A tryptophan sits among the helices that form this binding site on the toxin Doc, with valines nearby and charged side chains around the edges.

The target sequence is MIYYPDLDITLKIYRKVINETGGSYGIRDLGLLEAALARPRATFDGNDLYPTLFAKAAVLAESIAKNHPFIDGNKRMAVVLASIFLERNGYRCSAMQKEWVKFGVELAESKLDLNKIIQWFHLHCQPL

The starting design, a 68-residue minibinder, is FKFDDDDDKDDLSERLKESKKAFQKFLKELVKELKSKGMSDKEIKKVIKAAKNMFLAMIGLMIARINL

A model of the two together, with the target as the first chain:
């Protein structure tokens, strides 16, 4: 059974992230946030559109980073929430600071397509 | 989110101080490397902003793991 973060847990994580790392707390678009949380479970003709844990984590991160459901901290939450998703499903994400920075730059500049985000998590997240 | 007691908060505070020092050194080396590759000051500022955001994301992940 795959764990999926719900809105309540996501907002608790968001509060912690903003409180500890700074910025303005707020939801800019609740509909976009709910859509981002639902996207990993998306199906077409009864089949998962995102069948692997890494694909599911990647669409979660992409939706938040690109659609900006929060007032502030969207890129932080994209990385944090996707990492927690993988961790709750049996993977630990770790990388050298240089690799995190490279990922963050590419994400901020919208230079990562979904497949590259999937590859990044697959490369840097290992089974617990 | 709140720490359960003062000892946990003090330990995290020391880890944050050391992490900030290490990150500041990393940033200085990163700027030097990017300048040596001929990157403009404007692009370097974008990279530094993204690096700071990722450092903060890693801190946020550390905090979020405590009670989740």
């Amino acid at each position: 059974m795959i764990y999926y973060p719900d809105l309540d847990i996501t907002l608790k994580i968001y509060r912690k992230v903003i409180n500890e790392t700074g910025g303005s707390y707020g939801i800019r678009d609740l509909g976009l946030l709910e859509a981002a949380l639902a996207r990993p479970r998306a199906t077409f003709d009864g089949n998962d559109l995102y069948p692997t844990l890494f694909a599911k984590a990647a669409v979660l991160a992409e939706s938040i980073a690109k659609n900006h459901p929060f007032i502030d901290g969207n890129k932080r939450m994209a990385v944090v929430l996707a990492s927690i998703f993988l961790e709750r499903n049996g993977y630990r994400c770790s990388a050298m600071q240089k690799e995190w920075v490279k990922f963050g730059v590419e994400l901020a500049e919208s230079k990562l397509d979904l497949n590259k985000i999937i590859q990044w998590f697959h490369l840097h997240c290992q089974p617990l | 989110f709140k720490f359960d007691d003062d000892d946990d908060k003090d330990d995290l505070s020391e880890r944050l101080k050391e992490s900030k020092k290490a990150f500041q050194k990393f940033l200085k080396e990163l700027v030097k490397e990017l300048k040596s590759k001929g990157m403009s000051d404007k692009e370097i500022k974008k990279v530094i902003k993204a690096a700071k955001n990722m450092f903060l994301a890693m801190i946020g992940l550390m905090i979020a793991r405590i009670n989740l």

All structures and outcomes here are computed predictions, with no affinity measurements behind them. Each mutant is compared with the parent, the best design so far. Mutated residues belong to the binder, and the residues they touch belong to the target.

In the binder's second helix, F55 grazes Q97, and A64 grazes I13 and I84. Is F55->L + A64->D predicted to be better, worse or a tie? Worse, so the parent stays. The mutant yields no reliable pose from which to read contacts. A carboxylate beside two isoleucines is a plausible cost, though the mutations are not tested separately.

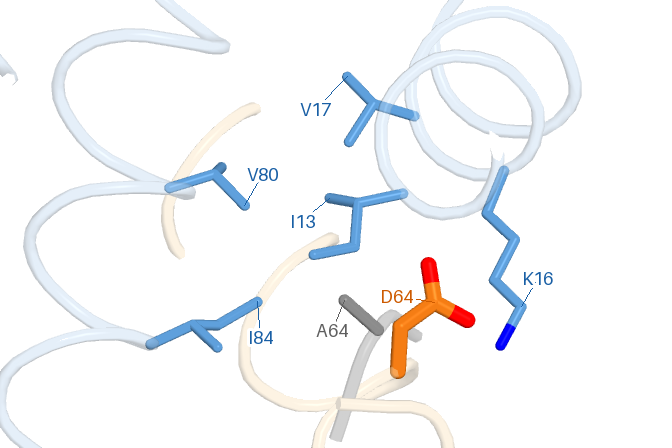
A64->D laid onto the parent's pose near I13, V17 and I84, with the old side chain gray, the new one orange and target residues blue. Each close-up shows one of several predicted models, with close polar atoms joined by dashes; the discussion ignores those that don't recur across predictions.

L30, in the first helix, only brushes V101, while M58, in the second, rests on W100. What does L30->F + M58->Q do to complex formation? It is predicted to be strongly favoured, and this mutant becomes the parent. F30 packs against K98, and Q58 keeps the W100 contact while hydrogen bonding to Q97. A larger ring and a well-placed amide could each contribute.

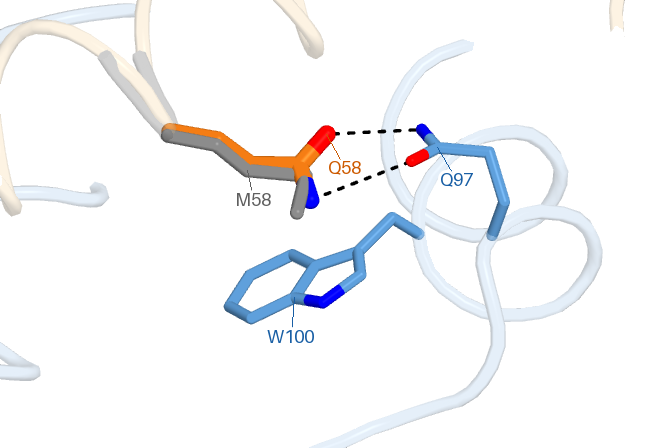
M58->Q beside the target's Q97 and W100.

A50, in the second helix, lies against V105. What happens to affinity with A50->L? Predicted affinity holds about steady, and the parent is kept. Leucine reaches A108 as well as V105, but the binder's L16 loses contact with the target's E20. There seems to be room here without much reward for filling it.

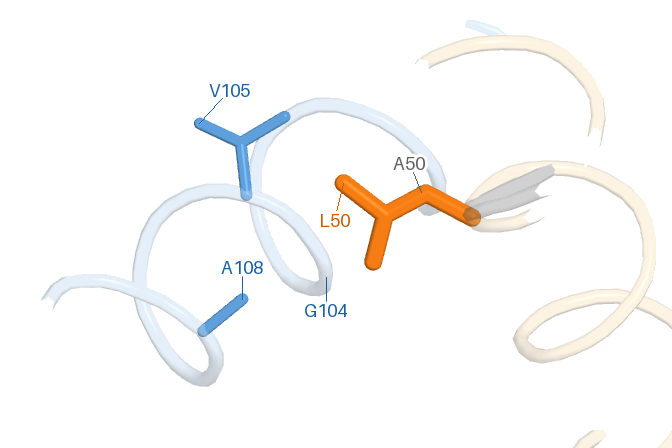
A50->L near the target's G104, V105 and A108.

F26, in the first helix, packs against Q97, K98 and V101. Would F26->W make the complex more or less stable? About equally stable in the model, so phenylalanine stays. Tryptophan meets the same residues, suggesting that the smaller ring already covers the useful surface.

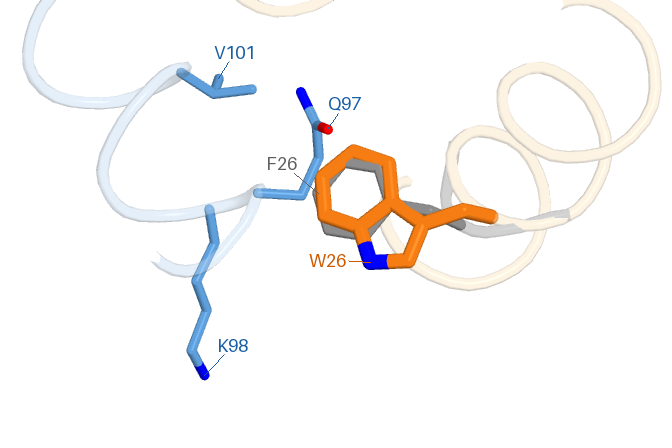
F26->W against the target's Q97, K98 and V101.

F26 still covers that patch, and I63, in the second helix, lies against K16 and E20. How should F26->H + I63->D be tagged: better, worse or tie? Far worse, by prediction, and it is dropped. H26 retains only a faint touch on Q97, and the binder's F30 and E33 both lose K98. D63 puts negative charge next to the target's E20. Lost packing and charge repulsion are both plausible causes.

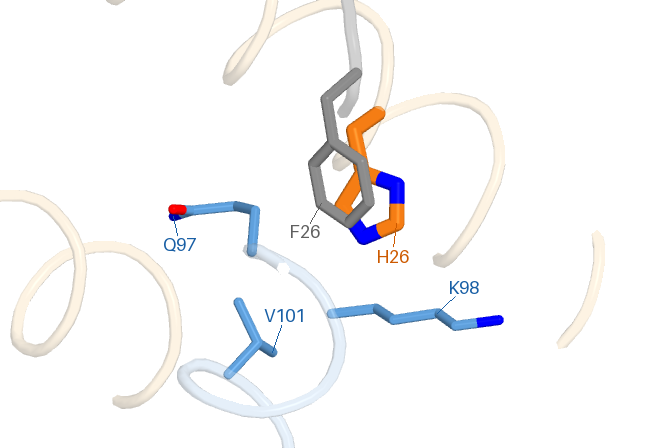
F26->H with the target's Q97, K98 and V101.

L56, in the second helix, packs against T21 and R76. How does L56->K affect complex formation? It is predicted to be favoured, making this the new parent. Lysine keeps both contacts, presumably through its hydrocarbon stem. Elsewhere, the binder's K20 forms a salt bridge with the target's E20, and the binder's L68 settles against R88. The benefit may be indirect, since lysine beside arginine offers no obvious attraction.

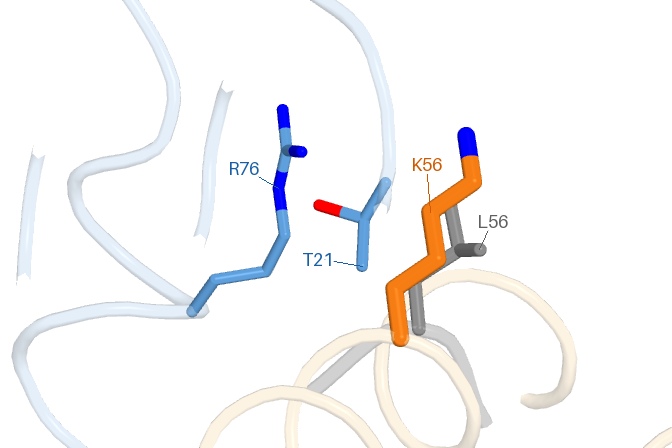
L56->K beside the target's T21 and R76.

The binder's K20, in the first helix, now pairs with the target's E20. What becomes of affinity with K20->R? Predicted affinity is essentially level, and lysine remains. Arginine makes the same salt bridge, so either positive side chain appears to serve.

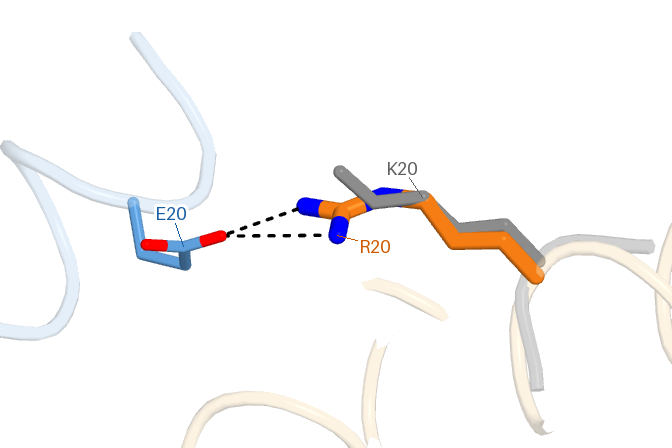
K20->R with the target's E20.

F3, in a loop near the binder's N-terminus, has no lasting contact with the target. Would F3->N leave the complex more or less stable? Less stable, as modelled, so F3 is retained. Asparagine makes no steady contact either, yet the binder's L16 and L68 come away from E20 and R88 respectively. The local contacts do not explain this result.

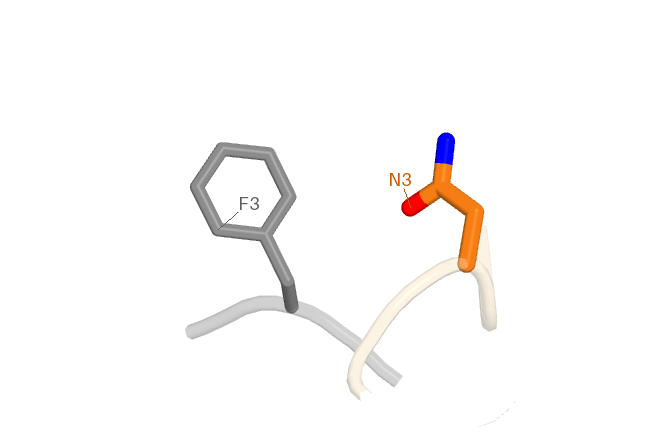
F3->N, with the old binder laid onto the new pose and no target residue close enough to draw.

E33, in the first helix, forms a salt bridge with K98, and V47, in the second, lightly touches V101 and V105. Is E33->P + V47->S better, worse or a tie? The prediction is worse, and the parent stands. P33 makes no steady contact, S47 only skims V105 and E109, and the binder's F30 loses K98. Proline removes a charge pair and may distort the helix, while serine offers valines little nonpolar surface. Either could be responsible.

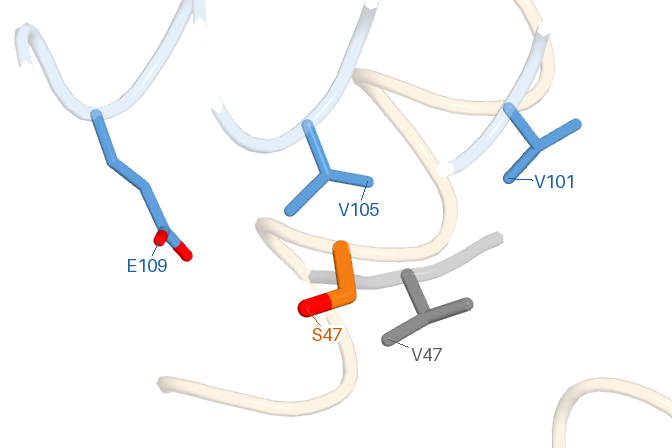
V47->S near the target's V101, V105 and E109.

I63 rests on the target's K16 and E20. What is the effect of I63->Y on complex formation? It is predicted to be largely unaffected, and isoleucine stays. Tyrosine packs on the same residues, although the binder's L16 and K20 lose their hold on E20. This position seems able to accommodate a large, uncharged ring.

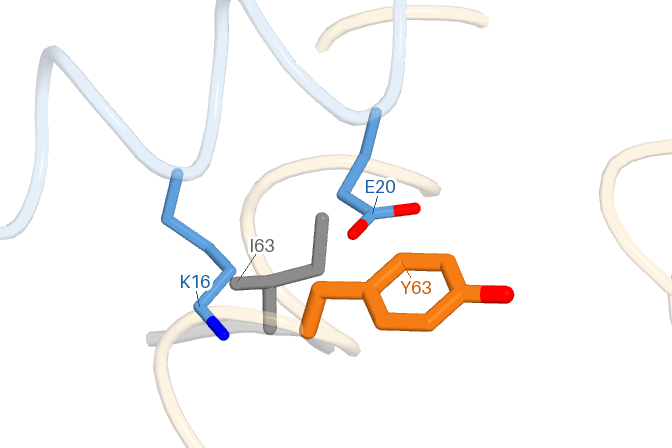
I63->Y against the target's K16 and E20.

F23, in the first helix, packs against Q97. R65, late in the second, forms a salt bridge with E87, hydrogen bonds to the backbone of C93 and lies against the similarly charged R92. What happens to affinity with F23->K + R65->Y? Predicted affinity falls, so neither is kept. K23 hardly reaches Q97. Y65 packs against E87 and hydrogen bonds to it, but gives up the salt bridge and the backbone bond. Arginine's polar contacts may outweigh its awkward neighbour, though K23 could share the blame.

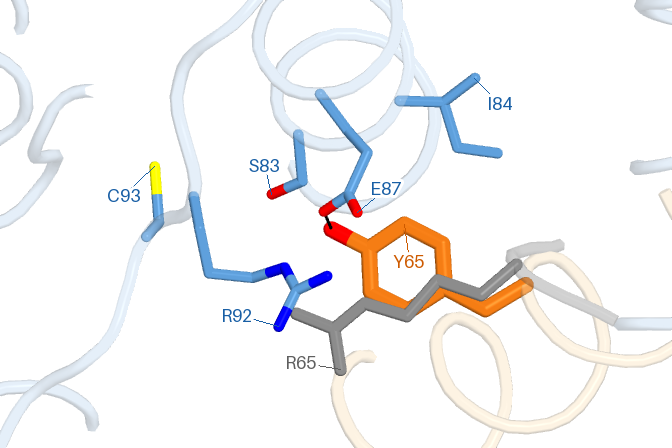
R65->Y among the target's S83, I84, E87, R92 and C93.

In the second helix, G60 sits just within reach of V17 and V80, and A64 packs against I13 and I84. With G60->W + A64->L, is the complex more or less stable? It is predicted to be less stable, and the small residues stay. W60 spreads across I13, K16, V17, E20, T21, V80 and I84 and hydrogen bonds to E20, while L64 keeps only I84. The binder's L16, K20 and F23 all lose contacts. Added bulk probably displaces the binder, so a richly connected side chain need not improve the whole interface.

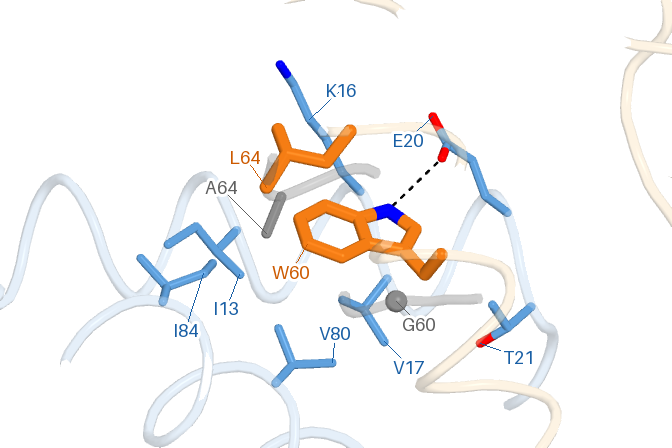
G60->W + A64->L with the target's I13, K16, V17, E20, T21, V80 and I84.

F23 lies against Q97, and N53, in the second helix, makes glancing contact with R76. Which tag fits F23->H + N53->E: better, worse or tie? Better, by prediction, and this becomes the parent. H23 only brushes Q97, but E53 packs against R76 and forms a salt bridge with it. That pair is a plausible source of the gain and may offset the binder's K56, whose charge now lies near R76. Neither mutation is tested alone, however.

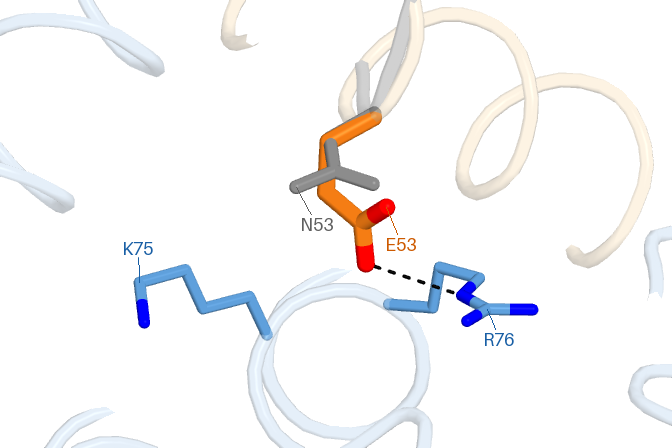
N53->E beside the target's K75 and R76.

F26 covers Q97, K98 and V101, while L61, in the second helix, packs against S83 and I84. What does F26->Y + L61->Y mean for complex formation? It is predicted to be strongly disfavoured, and the parent is unchanged. Y26 keeps the old contacts. Y61 keeps its own and adds hydrogen bonds to E87 and the C93 backbone, but the binder's L16, K20 and F30 lose contacts. Since tryptophan is tolerated at 26, crowding at 61 is a reasonable suspect, although the hydroxyl of Y26 is not cleared.

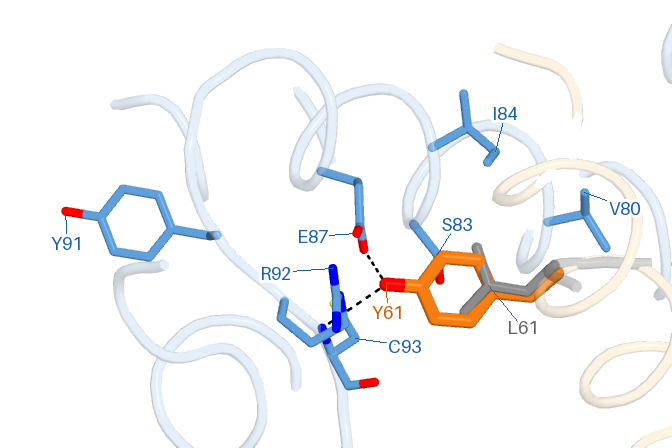
L61->Y near the target's S83, I84, E87, R92 and C93.

The binder's K20 pairs with the target's E20, and A22, also in the first helix, makes no steady contact. How does affinity respond to K20->R + A22->N? Predicted affinity barely moves, so the parent is kept. R20 preserves the salt bridge and adds a hydrogen bond to the backbone of E20, while N22 stays clear of the target. Again, lysine seems sufficient.

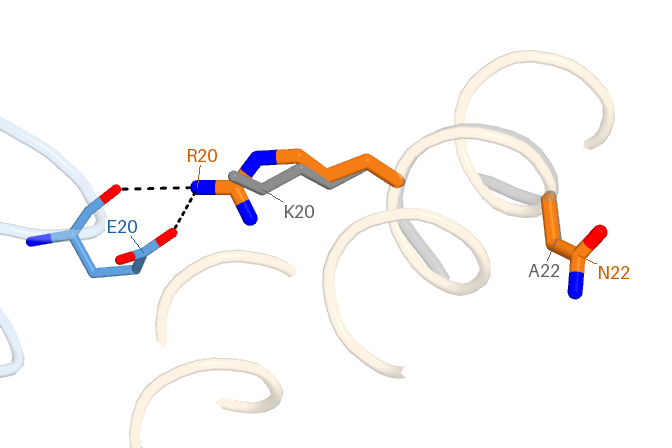
K20->R + A22->N with the target's E20.

I59, in the second helix, packs against E20 and T21. If I59->K went in, would the complex be more or less stable? Far less stable in the model, and the mutation is discarded. K59 still touches both residues and hydrogen bonds to the backbone of E20, but forms no salt bridge. The binder's L16 and K20 lose E20, and its F30 loses V101. A long, charged side chain probably intrudes where a compact nonpolar one fits, even with a glutamate nearby.

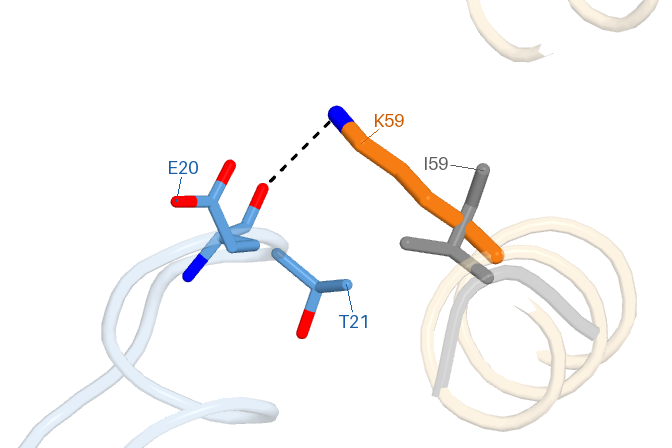
I59->K beside the target's E20 and T21.

I59 rests on E20 and T21, whereas I66, near the end of the same helix, has no steady partner. Is I59->V + I66->V better, worse or a tie? A predicted tie, leaving the parent in place. V59 keeps T21 but lets go of E20, and V66 makes no lasting contact. A smaller, branched, nonpolar residue appears adequate at 59.

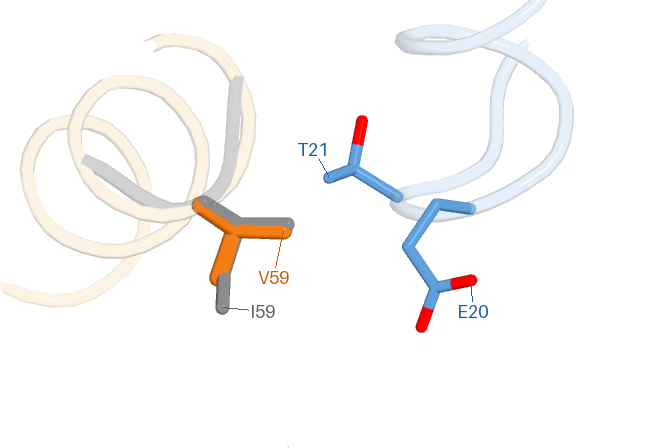
I59->V beside the target's E20 and T21.

The best design overall carries L30->F + M58->Q, L56->K and F23->H + N53->E. Its interface is modelled with confidence, and it is predicted to bind far better than the starting design.

Its sequence is FKFDDDDDKDDLSERLKESKKAHQKFLKEFVKELKSKGMSDKEIKKVIKAAKEMFKAQIGLMIARINL

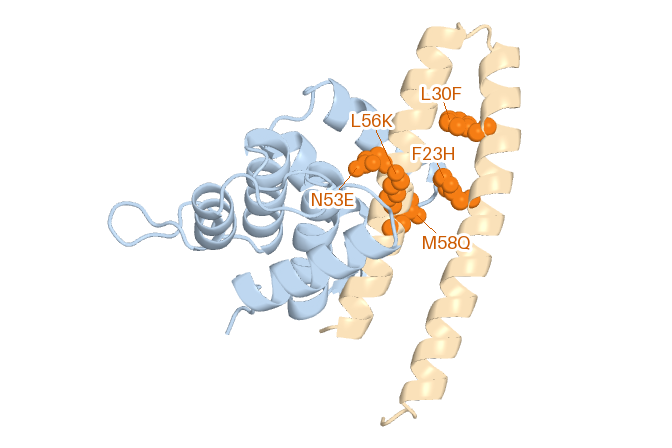
The final complex, with the target pale blue, the binder pale orange and side chains that differ from the start as orange spheres.

The predictions favor a binder that lays a largely nonpolar helical face along this target. The binder's M54 and A57 cover V79, with M54 also on W100. Its L61, A64 and L68 meet I84, and its V47, A50 and A51 line the V101 and V105 patch. Aromatic rings at binder positions 26 and 30 suit K98 and V101, and glutamine at 58 can both pack on W100 and hydrogen bond to Q97. Position 59 prefers a compact nonpolar residue, while 63 accepts isoleucine or tyrosine.

Around that face, the favored design pairs charges: binder E53 with R76, E33 with K98, R65 with E87, K46 with E109, and lysine or arginine at 20 with the target's E20. Lysine also does better than leucine at 56. The clearest substitution to avoid is lysine at 59, and replacing F3 with asparagine also carries a predicted cost. Paired mutations give less certain warnings against bulk at 60, 61 and 64, aspartate at 63 or 64, histidine at 26, proline at 33, serine at 47 and the loss of R65. Throughout, new contacts are worth weighing against those they displace.